A binder to this DUF3081 family protein has to satisfy two kinds of chemistry at once. The site combines helices, where greasy side chains lie among charged ones, with loops that display aromatic rings, acidic groups and backbone amides. The problem is to cover the nonpolar surface without leaving polar groups short of partners.

Target: MDNKLTIKEFLRVFDCVRSSGKLLDNRYVLDEISAWHDYDGYTCWLGYKDVTVTLMFHGSLKIEFDKSSNYSDFTNQCLAMITANHSVKES

Starting antibody Fv: VH: EVQLVESGAEVKKPGASVKVSCKASGYTIGDHEITWVRQAPGQGLEWMGWIFSKKDLINYAQRLQGRVTMTTDTSTSTAYMELRSLRSDDTAVYYCARSPVSQVFLLPNGEYPWGQGTLVTVSS VL: DIQMTQSPSSLSASVGDRVTITCRASQSDNSIYNWYQQKPGKAPKLLISAAFFLQSGVPSRFSGSGSGTDFTLTISSLQPDDFATYYCQQDSNGPLTFGQGTKLEIK

In silico complex, binder last:
Amino acid sequence: MDNKLTIKEFLRVFDCVRSSGKLLDNRYVLDEISAWHDYDGYTCWLGYKDVTVTLMFHGSLKIEFDKSSNYSDFTNQCLAMITANHSVKES
Amino acid sequence: EVQLVESGAEVKKPGASVKVSCKASGYTIGDHEITWVRQAPGQGLEWMGWIFSKKDLINYAQRLQGRVTMTTDTSTSTAYMELRSLRSDDTAVYYCARSPVSQVFLLPNGEYPWGQGTLVTVSS
Amino acid sequence: DIQMTQSPSSLSASVGDRVTITCRASQSDNSIYNWYQQKPGKAPKLLISAAFFLQSGVPSRFSGSGSGTDFTLTISSLQPDDFATYYCQQDSNGPLTFGQGTKLEIK
């Protein structure tokens, strides 16, 4: 399995957390994933435990973590969130 | 409302230079990236470059490297594109636009206006 | 040097038709893809950013999909206001590239 998050996956998760998450201390949070952006919106982040993924200017990704198990959990959570959002049940 | 208004049409001879202005209202021009795009008559869109003065970043299309200069003046909220050593195939409508790439994807109220276009005609 | 190939280059369709326009990039890098609509004598208008984000004020009949090198713009039920030229645009970590355009005409 490729453990590197793609820009498309980043943006889908970011959109999901921002649109459906709760705003806490200038960060949106959904299912333990946080999403935030800088003042002008040119840099965006996803956070999960010690994992920080940065979408930089013009589409570069920077991935930072201390524990690789946290990054693995993060990627699984991202996939679950993307899958659940596509199959959201109408009430 | 965010708006971009460009300078008027220009007629130039081969070898001359043109400087098109793009005045922003509703925001500070240097705080966001500006992209310049041109369109020759009956042709598609061609990217020329972008400038983001607040981040001190500029990127020019490889074809135009050495002939194009993009600047901003925050005191007048105006962006400029200068194209030098003009040729007849530089005849086009020149657009400035607030770039969507770095803001657009996730901000619900993002505005990405284009200028109305500036016709530059290069003829002998 | 990245090239964007749009298909078809022109298309005739009737009001109510489902229309699909495809864009293929020459390289599969971590890139951002946008779609623009342009009517004669007017500046282009952003429809879809990052392959699938519909811009504010754009009708929901427009949608985008795709990944890697293949990207699609779909109009689910064509309306009179939709006859225009459509461009895809790639951002390859800074340099931008437009497709050659697809002219959508009334049949």
């Amino acid at each position: 399995m490729d453990n590197k998050l793609t820009i498309k996956e980043f943006l889908r998760v970011f959109d999901c957390v921002r649109s459906s998450g709760k705003l806490l201390d200038n960060r949106y949070v959904l299912d333990e994933i946080s999403a935030w952006h800088d003042y002008d919106g040119y840099t965006c982040w996803l956070g999960y435990k010690d994992v920080t993924v940065t979408l930089m200017f013009h589409g570069s990704l920077k991935i930072e973590f201390d524990k690789s198990s946290n990054y693995s959990d993060f990627t699984n959570q991202c996939l679950a969130m993307i899958t659940a959002n596509h199959s959201v049940k109408e009430s | 409302e965010v708006q971009l208004v460009e300078s008027g049409a220009e007629v130039k001879k081969p070898g001359a230079s043109v400087k098109v202005s793009c005045k922003a209202s509703g925001y500070t021009i240097g705080d966001h990236e500006i992209t310049w795009v041109r369109q020759a008559p009956g042709q598609g869109l061609e990217w020329m470059g972008w400038i983001f003065s607040k981040k001190d970043l500029i990127n020019y299309a490889q074809r135009l490297q050495g002939r194009v200069t993009m600047t901003t003046d925050t005191s007048t909220s105006t962006a400029y594109m200068e194209l030098r050593s003009l040729r007849s195939d530089d005849t086009a409508v020149y657009y400035c636009a607030r770039s969507p790439v770095s803001q657009v994807f996730l901000l619900p109220n993002g505005e990405y206006p284009w200028g109305q276009g500036t016709l530059v005609t290069v003829s002998s | 040097d990245i090239q964007m190939t749009q298909s078809p280059s022109s298309l005739s369709a009737s009001v109510g038709d489902r229309v699909t326009i495809t864009c293929r990039a020459s390289q599969s890098d971590n890139s951002i893809y946008n779609w623009y609509q342009q009517k004669p004598g007017k500046a282009p208008k952003l429809l879809i950013s990052a392959a699938f984000f519909l811009q504010s004020g754009v009708p929901s009949r427009f949608s985008g999909s795709g990944s890697g090198t293949d990207f699609t713009l779909t109009i689910s039920s064509l309306q009179p206001d939709d006859f225009a030229t459509y461009y895809c645009q790639q951002d390859s970590n800074g340099p931008l590239t437009f497709g050659q355009g697809t002219k959508l005409e009334i049949k």

All structures here are computed, and the effect of each replacement is inferred from the modelled interface, not measured. Numbering runs sequentially along each chain. Binder residues are marked VH or VL, and unmarked residues belong to the target.

At the start, VH Glu33, VH Trp50 and VL Asp91 hydrogen-bond to His58, while VL Asn93 binds the backbone of His58 and Gly59. CDR-H2 lies against Tyr42 and Phe57, and CDR-H3 and the VL loops reach the helix bearing Leu11 and Phe14.

The first candidate, VH p.Glu33Ala/p.Phe105Met/p.Leu106Phe with VL p.Gly94Arg, comes out far behind in the prediction. Alanine cannot keep the side-chain hydrogen bond from VH Glu33 to His58, and the residues covering Leu11 and Phe14 change shape. No reliable pose emerges to separate these effects.

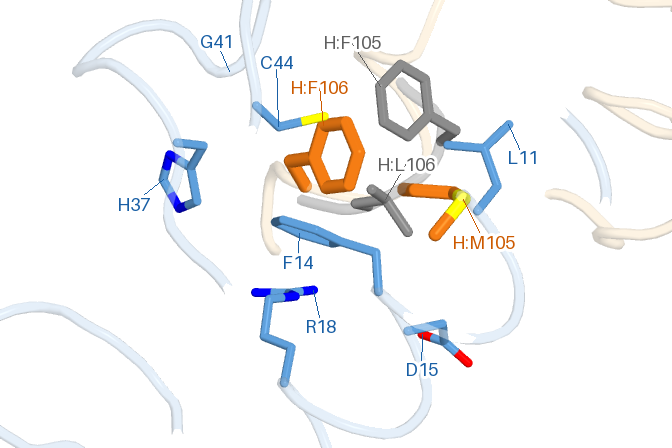
VH p.Leu106Phe/p.Phe105Met near Leu11 and Phe14, with old side chains gray, new ones orange and target residues blue. Here and below, any dashes link polar atoms that lie close in one sampled model; the text follows the consensus of the predictions, so the two can differ.

VH p.Glu33Asp/p.Lys55Tyr/p.Leu106Ser with VL p.Ser31Gly gives a large predicted loss. Aspartate may be too short to reach His58, and serine offers Phe14 little nonpolar surface. Both ideas are conjecture, since the complex is not confidently modelled.

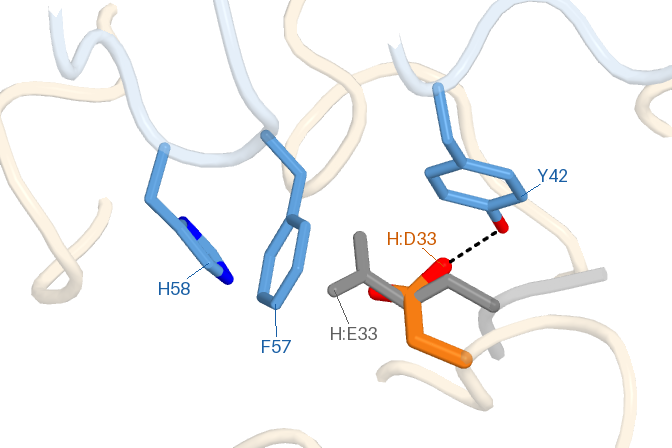
VH p.Glu33Asp beside Tyr42, Phe57 and His58.

With VH p.Ile29Val/p.Ser102Arg/p.Gln103Glu and VL p.Phe53Leu, predicted affinity decreases. New charges enter CDR-H3, where VH Gln103 rested on Tyr42, and VL loses the ring that covered Leu11 and Asp15. The pose is too uncertain to show which matters.

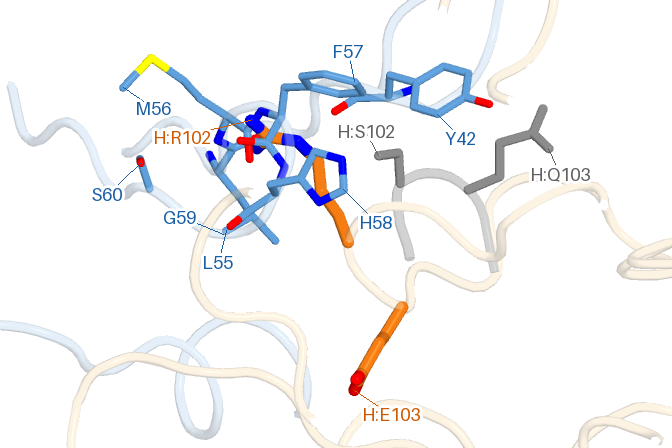
VH p.Ser102Arg/p.Gln103Glu laid onto the earlier pose, near Tyr42, Phe57 and His58.

VH p.Trp50Phe/p.Phe52Lys with VL p.Ile32Ser/p.Asp91Gln falls far behind in the prediction. Phenylalanine lacks the indole NH with which VH Trp50 can bond to His58, another partner of that histidine loses its charge, and lysine replaces a ring lying against Tyr42 and Phe57. No dependable geometry is available to test these explanations.

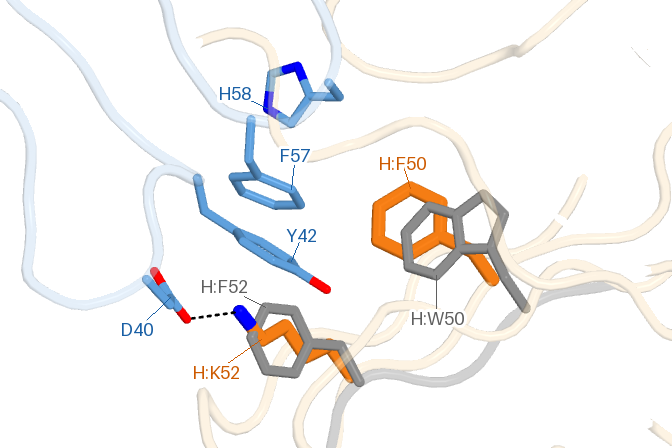
VH p.Phe52Lys/p.Trp50Phe with Tyr42, Phe57 and His58.

VH p.Leu106Ile with VL p.Gly94Ala brings a predicted loss. The isoleucine keeps the contact with Phe14 and adds Arg18 and His37, but VL Asn93 loses its hydrogen bonds to the His58 and Gly59 backbone. The neighbouring VL Gly94 may allow a loop shape that alanine disfavors, although neither replacement is tested alone.

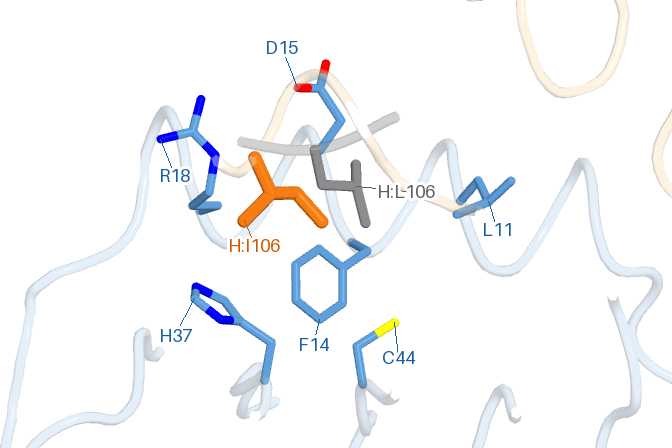
VH p.Leu106Ile among Phe14, Arg18 and His37.

The candidate VH p.Leu57Trp/p.Gln103Ile/p.Pro108Gly with VL p.Phe52Gln comes out ahead in the prediction. Where glutamine lay on Tyr42, VH Ile103 settles against Phe14, His37, Gly41 and Cys44, a largely nonpolar patch suited to a branched hydrocarbon. VH Trp57 keeps the contact with Phe57, VL residue 52 moves from Lys8 to Arg12, and VH Gly108 has no persistent contact. The new packing is a plausible cause, but the credit is shared, and all four replacements enter the best design so far.

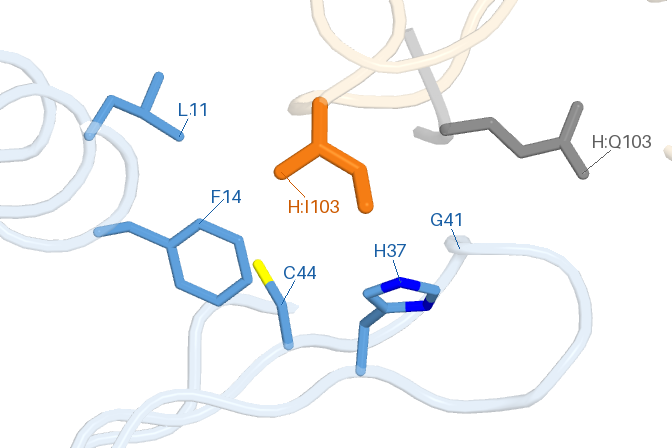
VH p.Gln103Ile against Phe14, His37, Gly41 and Cys44, with the old binder laid onto the new pose.

Predicted affinity decreases with VH p.Val101Asn/p.Ser102Leu. VH Asn101 retains valine's contact with Tyr42 and bonds to the Asp40 backbone. VH Leu102, replacing a serine with no stable contact, reaches Cys44, Leu55 and Phe57, and VH Lys55 gains salt bridges to Asp38 and Asp40. However, the hydrogen bonds from VH Glu33 to Tyr42 and from VH Trp50 to His58 disappear, so the new contacts seem to displace more valuable ones.

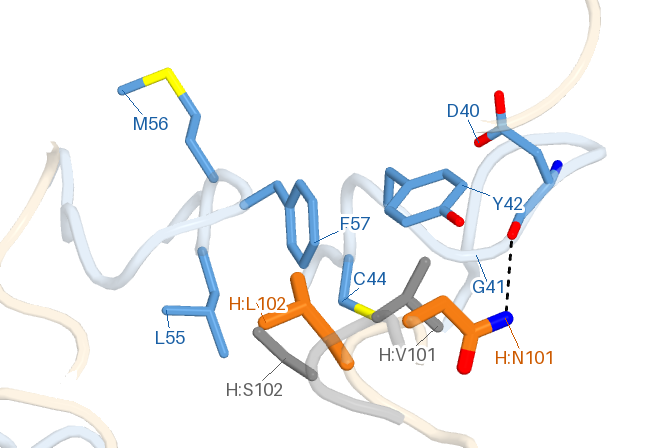
VH p.Ser102Leu/p.Val101Asn near Asp40, Gly41, Tyr42 and Phe57.

A large predicted loss follows VH p.His32Phe/p.Glu33Leu. VH His32 only grazed Tyr42, whereas VH Glu33 made a hydrogen bond to His58 that a leucine side chain cannot. Losing that bond is a likely cause, though no trustworthy pose confirms it.

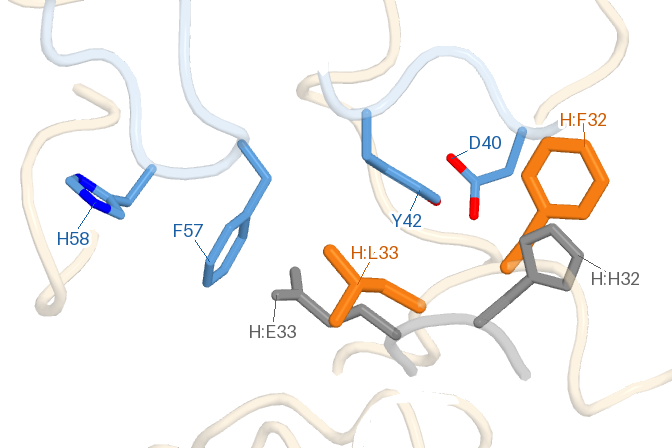
VH p.Glu33Leu/p.His32Phe beside Asp40, Tyr42 and His58.

VH p.Val101His with VL p.Asp91Gln ends far behind in the prediction. VH His101 still lies on Tyr42 and adds Gly41, but VL Gln91 hardly reaches His58, to which the aspartate was bonded. VH Trp50 and VL Asn93 also lose their bonds to that histidine, suggesting that its partners depend on one another.

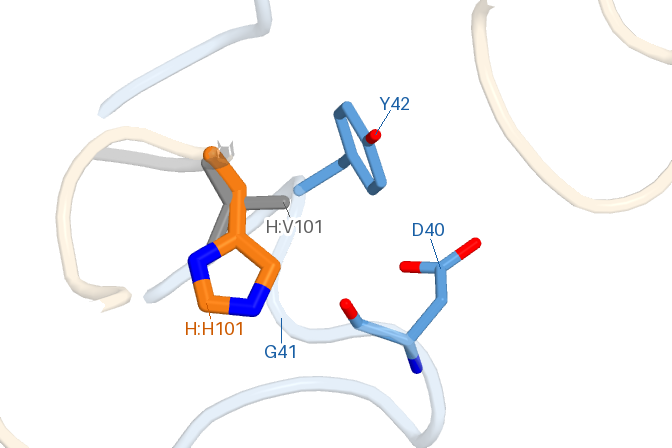
VH p.Val101His with Asp40, Gly41 and Tyr42.

For VH p.Phe52Met/p.Ser102Phe/p.Ile103Val with VL p.Gly94Asp, predicted affinity decreases sharply. VH Val103 touches the same patch as isoleucine, and VH Phe102 finds Leu11. But VH Met52 holds Tyr42 without Phe57, VL Phe53 leaves Leu11, and VH Trp50 and VL Asn93 give up their bonds to His58. The damage appears to be spread across the interface.

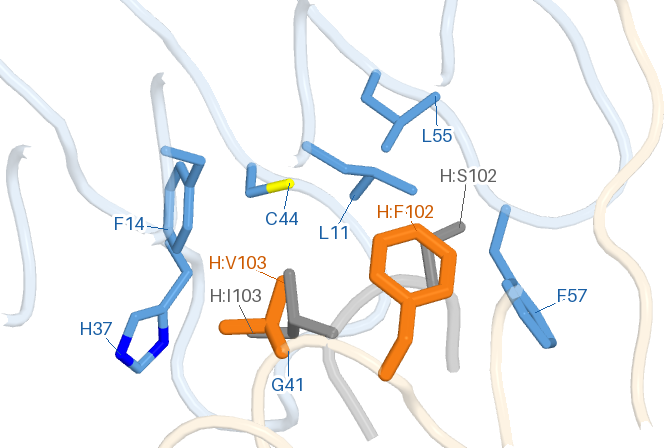
VH p.Ile103Val/p.Ser102Phe near Leu11, Phe14, His37 and Cys44.

VH p.Asp31Glu/p.Ser99Thr/p.Ser102Met/p.Phe105Pro also gives a large predicted loss. The longer VH Glu31 brings its negative charge close to Asp40, VH Thr99 loses a marginal touch on Tyr42, and VH Met102 now lies on that ring. Repulsion may contribute, as may backbone restriction by proline, but the contacts do not fully explain so large a drop.

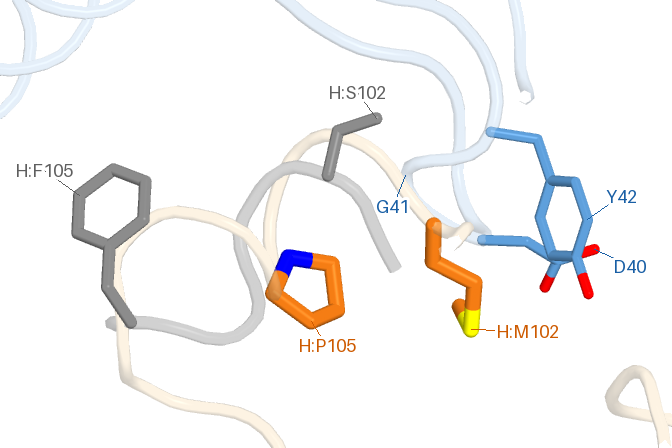
VH p.Ser102Met/p.Phe105Pro near Asp40, Gly41 and Tyr42, with the old binder laid onto the new pose.

VL p.Gly94Asn/p.Leu96Tyr lands far behind in the prediction. Both original residues only brushed His58, and VL Tyr96 now packs against it while VL Asn94 makes no lasting contact. The backbone of VL Asp91 and VL Ser92 form new bonds with His58, but VL Asn93 loses its own, and VH Phe52 leaves Phe57. CDR-L3 seems to rearrange into a poorer fit.

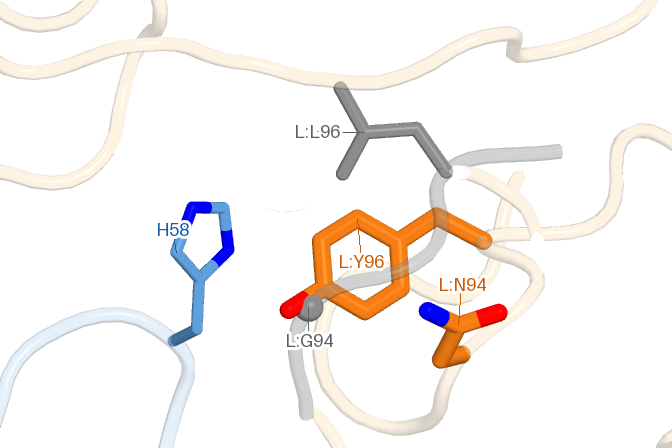
VL p.Leu96Tyr/p.Gly94Asn beside His58.

Predicted affinity decreases steeply with VL p.Phe53Tyr/p.Asp91Arg. A hydroxyl joins the ring that covered Leu11 and Asp15, and a long cation replaces a short anion bonded to His58. The charge reversal looks the more disruptive, but the binder cannot be placed with confidence.

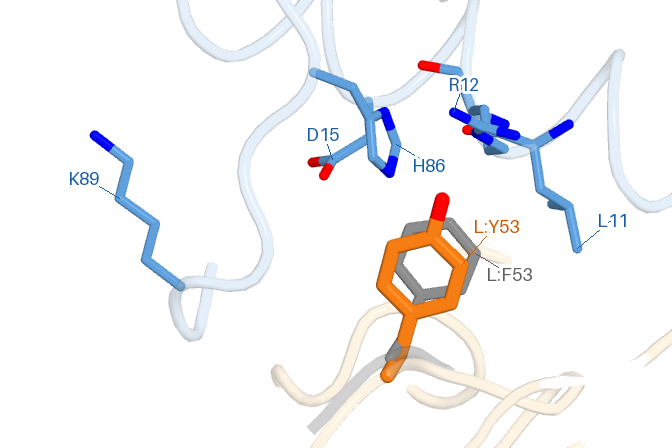
VL p.Phe53Tyr near Leu11, Arg12 and Asp15.

VH p.His32Arg/p.Tyr112Val yields a predicted gain. Histidine merely skimmed Tyr42, whereas VH Arg32 packs against both Tyr42 and Asp40 and hydrogen-bonds to the Asp40 backbone. A long, positive hydrogen-bond donor suits this acidic loop. VH residue 112 has no sustained target contact in either form, so arginine is the likelier contributor, and both replacements are carried forward.

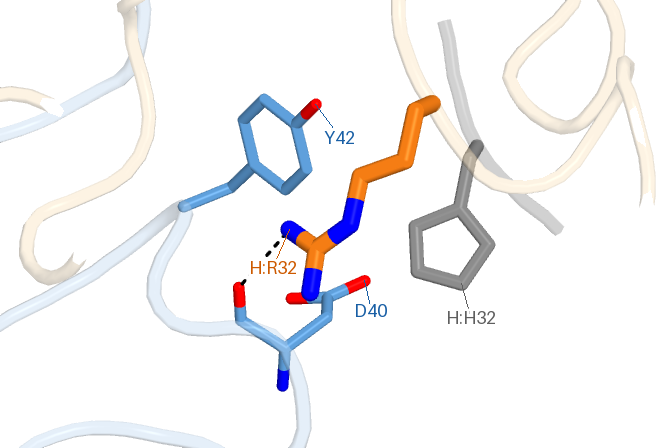
VH p.His32Arg with Asp40 and Tyr42.

The candidate VH p.Phe52Leu/p.Leu106Ile comes out ahead in the prediction and becomes the best design so far. VH Leu52 touches Tyr42 and Phe57 as phenylalanine did, and VH Ile106 keeps the contact with Leu11 that leucine had by now adopted. Unchanged partners leave the gain unexplained, though a subtler improvement in fit is possible. The same isoleucine appeared earlier in a losing candidate, which shows why one replacement cannot be judged from the fate of a group.

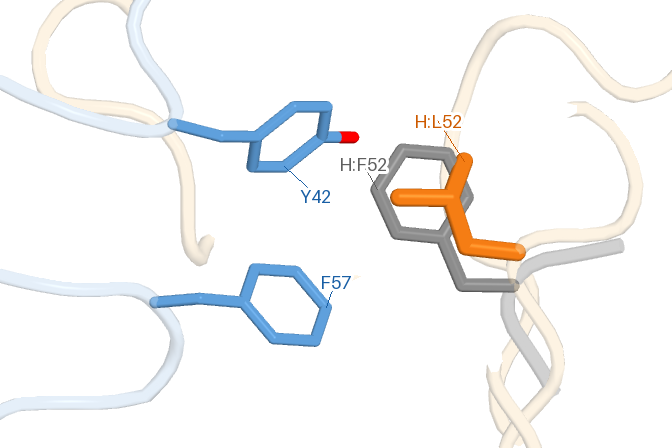
VH p.Phe52Leu beside Tyr42 and Phe57.

Retried on this background, VH p.Val101Asn/p.Ser102Leu gives a predicted loss. VH Val101 had come to cover Tyr42, Phe57 and His58, and VH Ser102 to bond with the backbone of Asp40 and Gly41. Asparagine gives up Phe57 and His58 and bonds to the Asp40 backbone, while leucine extends toward Cys44, Leu55 and Phe57. VH Arg32 lets go of Asp40 and VH Trp50 stops packing on Phe57, so new contacts again appear to come at the expense of established ones.

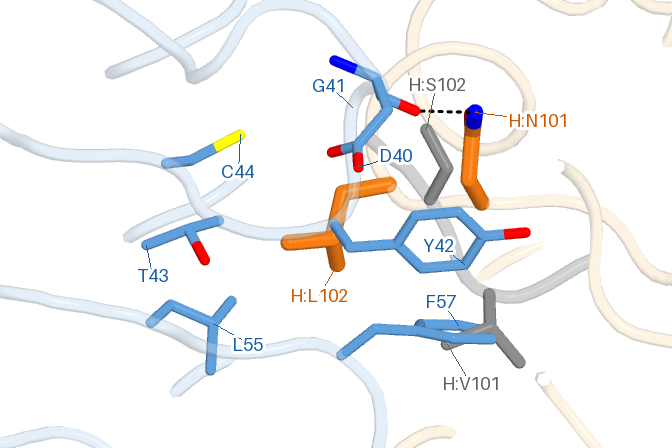
VH p.Ser102Leu/p.Val101Asn with Asp40, Gly41, Tyr42, Cys44 and Phe57.

The best design overall carries VH p.His32Arg/p.Phe52Leu/p.Leu57Trp/p.Gln103Ile/p.Leu106Ile/p.Pro108Gly/p.Tyr112Val and VL p.Phe52Gln. It comes out far ahead of the start in the prediction, with a confidently modelled interface.

Final design: VH: EVQLVESGAEVKKPGASVKVSCKASGYTIGDREITWVRQAPGQGLEWMGWILSKKDWINYAQRLQGRVTMTTDTSTSTAYMELRSLRSDDTAVYYCARSPVSIVFILGNGEVPWGQGTLVTVSS VL: DIQMTQSPSSLSASVGDRVTITCRASQSDNSIYNWYQQKPGKAPKLLISAAQFLQSGVPSRFSGSGSGTDFTLTISSLQPDDFATYYCQQDSNGPLTFGQGTKLEIK

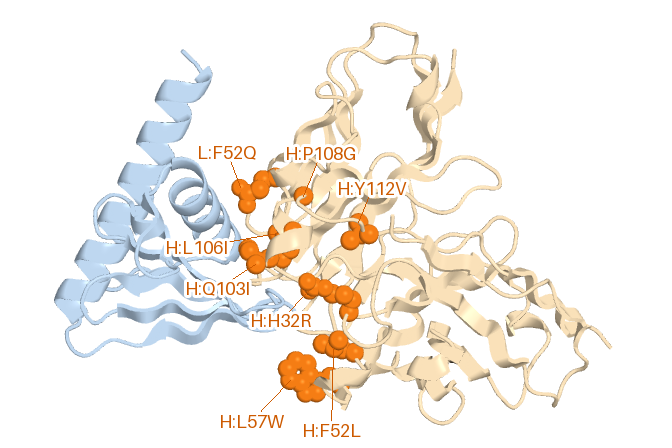
The final complex, with the target pale blue, the binder pale orange and side chains that differ from the start as orange spheres.

The predictions favor a binder that surrounds His58 with hydrogen-bonding partners: glutamate at VH 33, tryptophan at VH 50, aspartate at VL 91 and asparagine at VL 93, with glycine kept at VL 94. They favor nonpolar cover for Tyr42 and Phe57, supplied by VH Leu52, VH Trp57 and VH Val101. Branched aliphatic side chains suit the remaining greasy surface, with VH Ile103 between Phe14 and Cys44, VH Ile106 on Leu11 alongside VL Phe53, and VH Leu107 on Phe14. Around Asp40, the preference is for donors and positive charge, as in VH Arg32, VH Lys55 and the small VH Ser102.

Although these preferences all rest on grouped replacements, the predictions argue against bulk at VH 102, acidic groups reaching toward Asp40, and extra contacts bought by disturbing the hydrogen bonds around His58.